User: A lone methionine sits among the arginines, lysines and histidines of this site, on a DUF2218 domain-containing protein from Acinetobacter.

The target is: MMSTALIPTFQAERMTKRLVKHWEHKFPVQKTDLYHEIQMPTALVRLTPLDEHLQVEIKILQPDVNIIQLQKVVIDHLERMSHQTLTAQWQ

The starting minibinder is: PSAEELGVAILKKAGVADFFIERVREAFEVLRRYVNGEISEKEATDLGFAIEGEVLNRFEEKGSPTEDETLAHRLVIAENEEEARRVVEEWLNR

Predicted structure:
């Protein structure tokens, strides 16, 4: 199961770097020129910084994972990392 | 000894600036207050993020952190004594 949000922000790169820094000691992180992907045992969280947006993609790897709760966890962390209130429309 | 005592000793021996050692002590104090029932889980989480924010601001000001400063960050974000002890043990076995 896959969920995606496109979050308006001017801090996409900073938010990405901060969230990666926060979690890289707990989870493997795959980095490419375009995105960082945090590889939890239960899910993949991919962060793609864009101009004026941050794209967040969550792929559930285990069927018993509460995707609504993981979406909230990710957004709450990003809000704290940026000191911003964020608007996320999950698809 | 506690993970805090071990972690602080390692950081002092490595010559890490007092700023980071102070952030580590503050983070363990938040954890103790939470474990002792003095603050809620939400309050402990918010305080923990504030302390980490100071560490990350310092990293941004000076550029890339050293490995020893990274240890300080890992100790700041540890969620309990067992995680903190694992951080110290992994560091000592690197």

How do they meet?

Advisor: The structures and binding outcomes here are all computed predictions, not measurements. The binder's helix 3 runs across a mostly helical, positively charged surface, placing Phe49 against the target's Met81 and acidic side chains by its arginines. Each variant is compared with the baseline, the best design so far.

User: What does F49Q do?

Advisor: It is predicted to destabilize the complex severely. The binder's Phe49 nestles against the target's His22, His77, Arg80 and Met81, while the glutamine variant has no reliable placement. A polar amide probably cannot replace that ring.

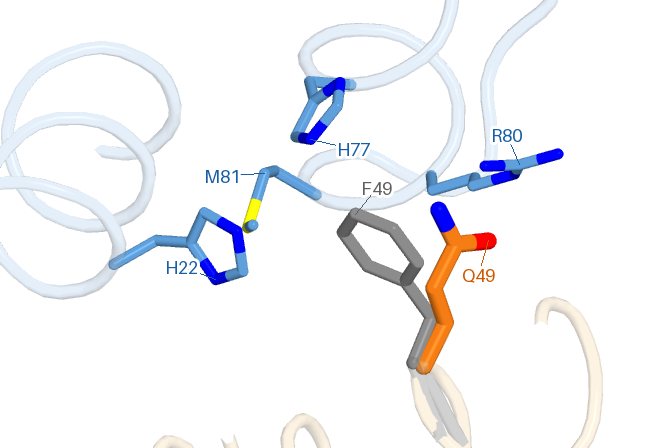
F49Q overlaid on the earlier pose near target His22, His77, Arg80 and Met81, with the old side chain gray, the new orange and the target's residues blue. In every panel, a dashed line is a polar contact in that particular model; a bond that most other predictions lack is treated as absent in the text.

User: And E52L?

Advisor: Again, a large predicted destabilization. The binder's Glu52 lies against the target's His22 and hydrogen-bonds to it. Leucine cannot make that bond, which may be why no convincing pose emerges.

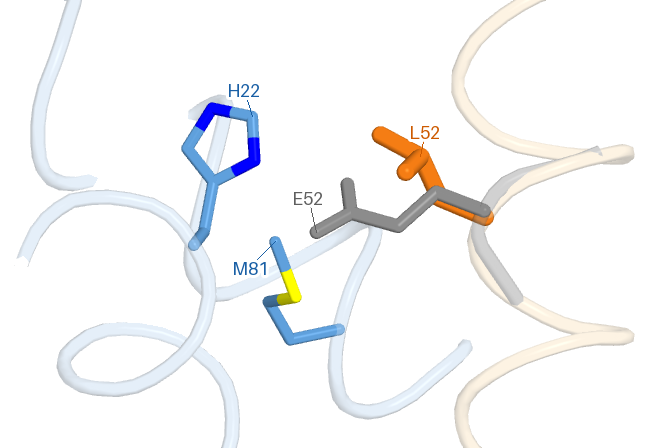
E52L overlaid on the earlier pose, with target His22 and Met81.

User: What about E52D with T70L?

Advisor: The pair is predicted to destabilize the complex greatly, leaving its arrangement uncertain. Aspartate keeps the charge but may fall short of the target's His22. The binder's Thr70 only grazes target His25, though its replacement could also contribute.

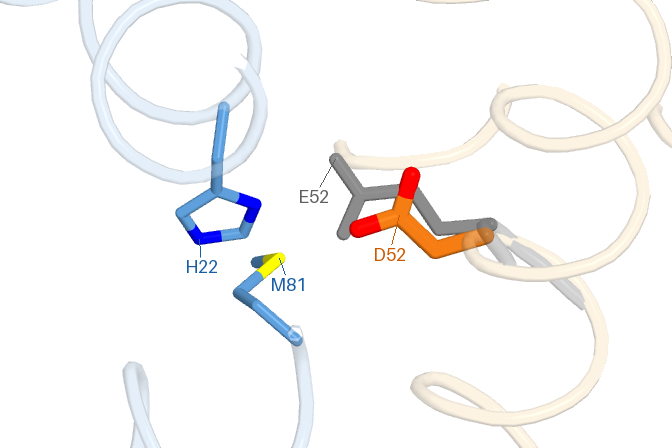
E52D overlaid on the earlier pose, with target His22 and Met81.

User: How does G53N fare?

Advisor: It is predicted to stabilize the complex and becomes the baseline. The binder's Gly53 hardly reaches the target's Arg18. Asparagine hydrogen-bonds to Arg18, His83 and the backbone of Arg80, apparently filling a polar gap with an amide that both donates and accepts.

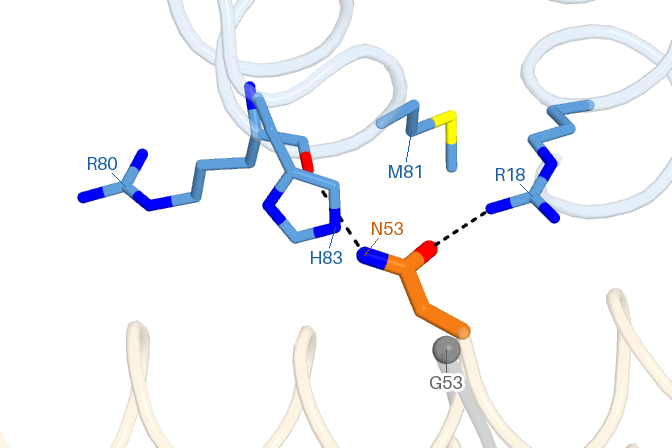
G53N with target Arg18, Arg80, Met81 and His83.

User: Then T45I with N57D?

Advisor: Together they are predicted to stabilize the complex, and both carry forward. At binder position 57, hydrogen bonds to the target's Arg14 and Arg18 become salt bridges, while Ile45 touches target Arg80 less than threonine does. The added charge is a plausible cause, but neither edit is tested alone.

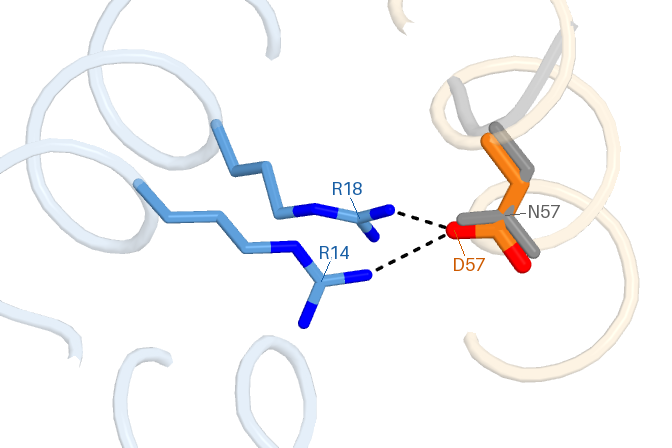
N57D with target Arg14 and Arg18.

User: What happens with F49Y and H73Y?

Advisor: This variant is predicted to destabilize the complex. The binder's Tyr49 gains a hydrogen bond to the target's His77 but loses Met81, while Tyr73 rests on target Lys21 as histidine does. Losing the methionine contact may be the cost, though the edits cannot be separated.

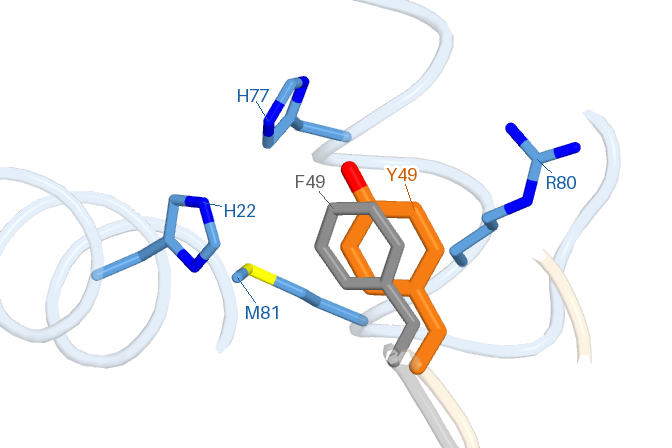
F49Y with target His22, His77, Arg80 and Met81.

User: And F49K with L56E?

Advisor: A sharp destabilization is predicted, with no dependable pose. Lysine replaces the binder's ring with a positive charge near the target's Arg80, and glutamate removes Leu56's nonpolar contact with target Arg18 and Lys21. Either could be responsible.

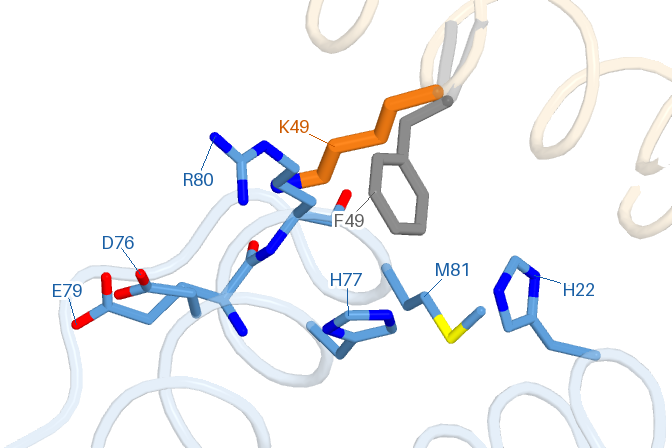
F49K overlaid on the earlier pose, with target His22, Asp76, His77, Glu79, Arg80 and Met81.

User: How does F49Q do on the present baseline?

Advisor: It is still predicted to destabilize the complex badly. The binder shifts, Gln49 retains only the target's Arg80, and binder Asp46 loses its salt bridge to that arginine. The ring seems to hold its neighbors in register.

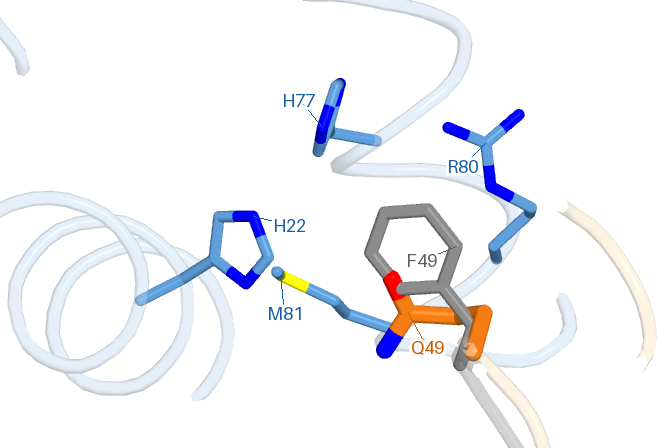
F49Q with target His22, His77, Arg80 and Met81.

User: What about a larger ring, F49W?

Advisor: Predicted stability is essentially unchanged, so the baseline stays. Tryptophan meets the same target residues as phenylalanine, including His22 and Met81, although the binder's Glu79 loses its salt bridge to target Lys26. There appears to be room for extra bulk, but no reward.

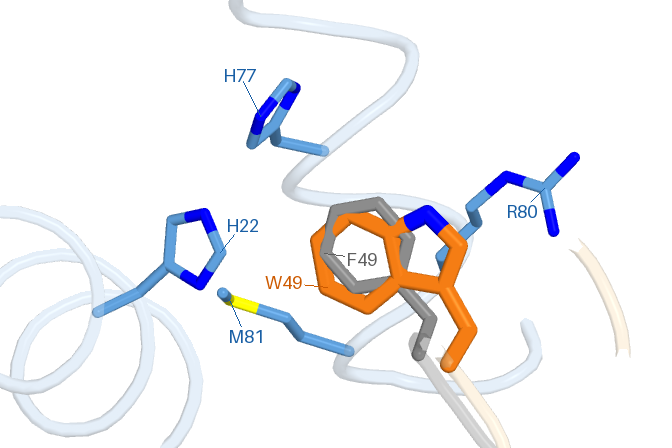
F49W with target His22, His77, Arg80 and Met81.

User: And F49M?

Advisor: Methionine is predicted to destabilize the complex. It keeps the target's His77, Arg80 and Met81 but misses His22, suggesting that a flexible nonpolar chain spans this patch less well than a flat ring.

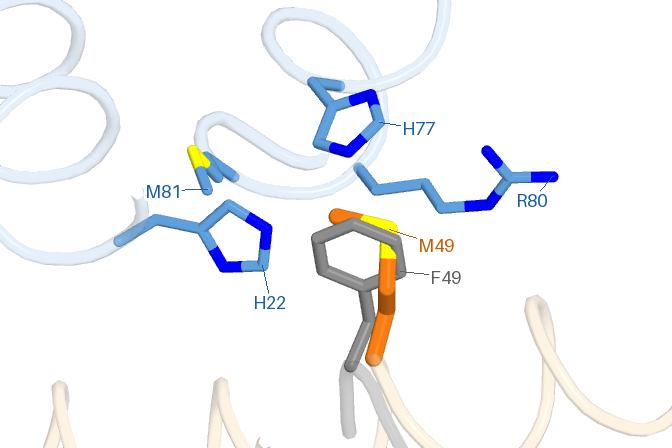
F49M with target His22, His77, Arg80 and Met81.

User: What do E52D, N53D and L56M do together?

Advisor: They are predicted to destabilize the complex heavily, and no trustworthy pose results. Asp52 may again be too short for the target's His22, Asp53 cannot donate a hydrogen bond to the target Arg80 backbone, and Met56 reshapes the binder's contact with Arg18 and Lys21. Their shares are unknown.

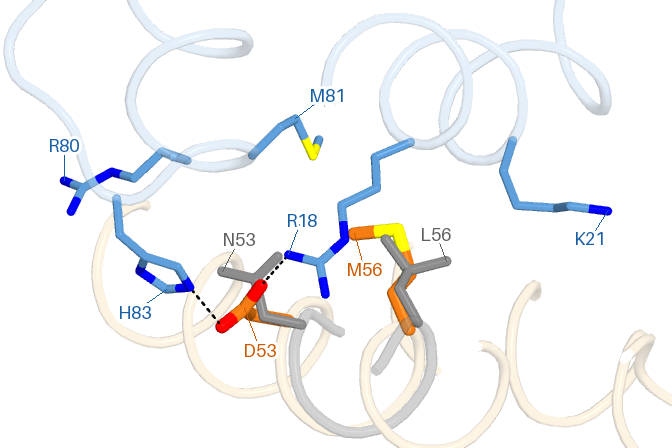
N53D and L56M with target Arg18, Lys21, Arg80, Met81 and His83.

User: And D57E, P65L and E79D?

Advisor: The predicted destabilization is large. The binder moves, and none of the new residues keeps a steady contact. Salt bridges from position 57 to the target's Arg14 and Arg18 and from 79 to its Lys26 vanish, as do Pro65's light touch on target Lys21 and Glu60's packing on Arg14. Both acids keep their charge, so length may matter, as may the leucine.

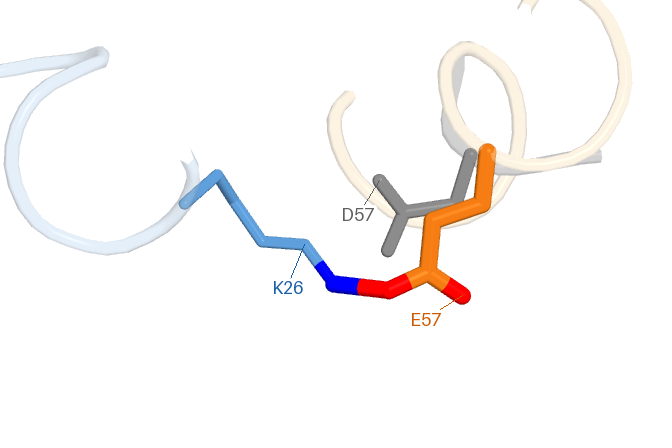
D57E with the old binder overlaid on the new pose, and target Lys26.

User: How about E52S, E60D and E83F?

Advisor: These are predicted to destabilize the complex markedly, with no credible placement. Serine probably cannot reach the target's His22, and shortening the binder's Glu60 may strain its salt bridges to target Arg14 and Arg18. Binder Glu83 only brushes target Lys26 in this baseline, but no edit can be singled out.

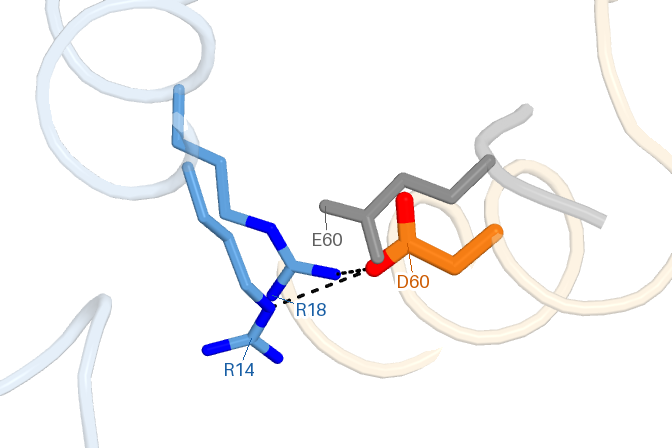
E60D with target Arg14 and Arg18.

User: What of I45E, L56N and R74L?

Advisor: The set is predicted to destabilize the complex. Binder position 45 loses its faint contact with the target's Arg80, Asn56 keeps Arg18 but loses Lys21, and Leu74 still lies on His25. The binder's Asn53 regains a hydrogen bond to target His83, absent in the baseline, while Glu60 stops packing on Arg14. Thinner packing may explain the result.

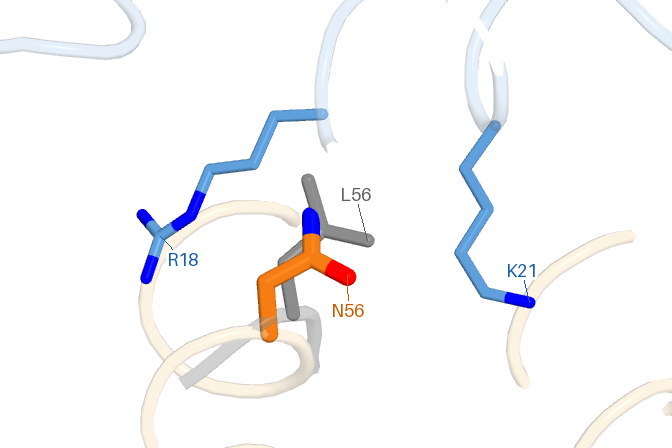
L56N with target Arg18 and Lys21.

User: And R86E?

Advisor: Predicted stability stays about level, and the edit is not kept. Neither residue at this position in the binder's helix 5 steadily touches the target, which likely explains why reversing the charge matters so little.

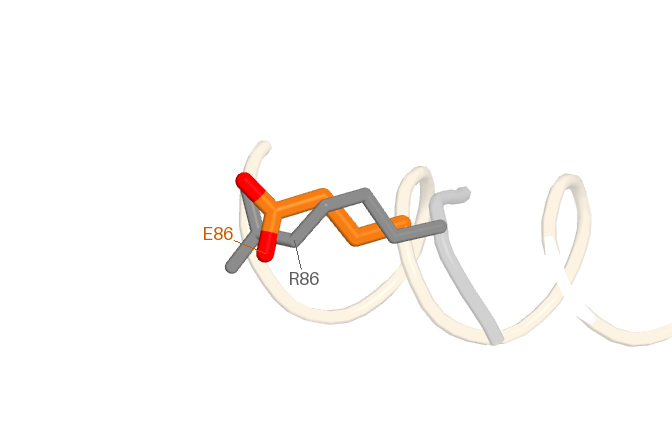
R86E, with no target residue close enough to draw.

User: What about A9E, F59W and P65E?

Advisor: This variant is predicted to stabilize the complex and becomes the baseline. In a binder loop, Glu65 forms a salt bridge with the target's Lys21, which proline only skims. Trp59 now brushes that lysine, binder His73 leaves it, and position 9 stays out of contact. The salt bridge is an appealing explanation, but the edits arrive together.

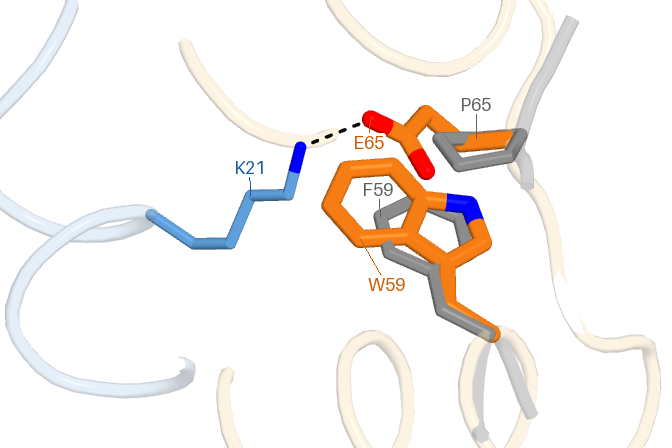
P65E and F59W with target Lys21.

User: How does R74Q compare?

Advisor: It leaves the predicted stability much the same and is not adopted. In the binder's helix 4, glutamine lies against the target's His25 as arginine does and adds a hydrogen bond. The contacts do not explain why that brings no gain.

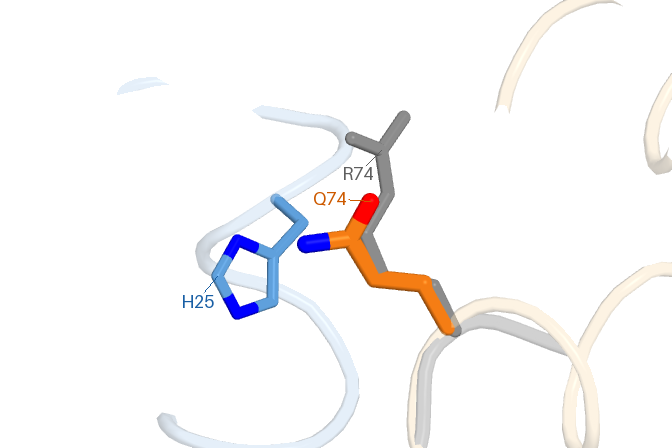
R74Q with target His25.

User: And E65D?

Advisor: No real change is predicted, so Glu65 stays. Aspartate preserves the salt bridge to the target's Lys21, perhaps because a loop and a flexible lysine can accommodate the shorter reach.

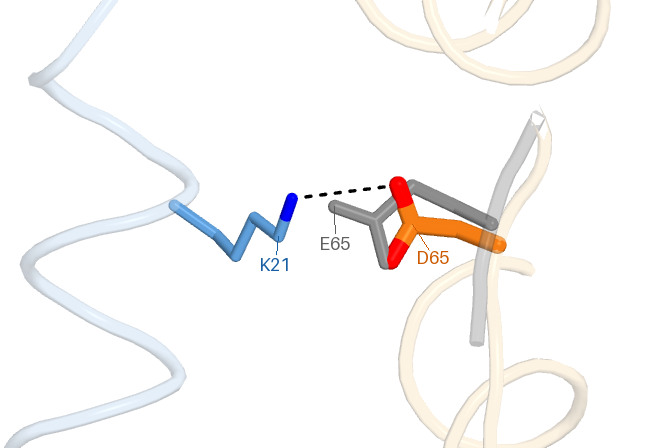
E65D with target Lys21.

User: Which design is best overall?

Advisor: The baseline carrying A9E, T45I, G53N, N57D, F59W and P65E, which is predicted to form a far more stable complex than the start, with a confidently modelled interface.

Its sequence is: PSAEELGVEILKKAGVADFFIERVREAFEVLRRYVNGEISEKEAIDLGFAIENEVLDRWEEKGSETEDETLAHRLVIAENEEEARRVVEEWLNR

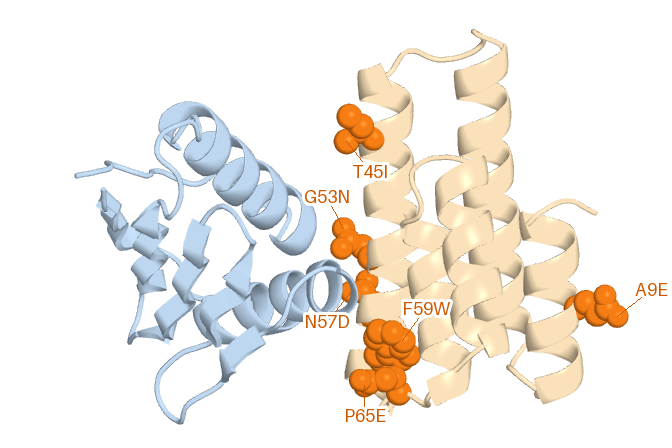
The final complex, with the target pale blue, the binder pale orange and side chains that differ from the start as orange spheres.

User: What does this target want from a binder?

Advisor: The predictions favor an aromatic anchor surrounded by well-placed acidic and polar side chains. Binder position 49 suits phenylalanine or tryptophan, spanning the target's His22, His77, Arg80 and Met81. Position 52 suits glutamate, bonded to His22, and 53 suits asparagine, linking Arg18 to the Arg80 backbone.

Around this core, the favored design pairs the binder's Asp57 and Glu60 with target Arg14 and Arg18, Asp46 with Arg80, and Glu83 with Lys26, while either acid at 65 serves for Lys21. The binder's Leu56 and Ile77 rest on target Arg18 and His22, respectively, and arginine or glutamine at 74 covers His25.

The predictions argue against glutamine or methionine at 49 and leucine at 52. With less certainty, since the edits come in groups, they also discourage tyrosine or lysine at 49, shorter residues at 52, polar residues at 56, and changing the length of the acids at 57 and 60.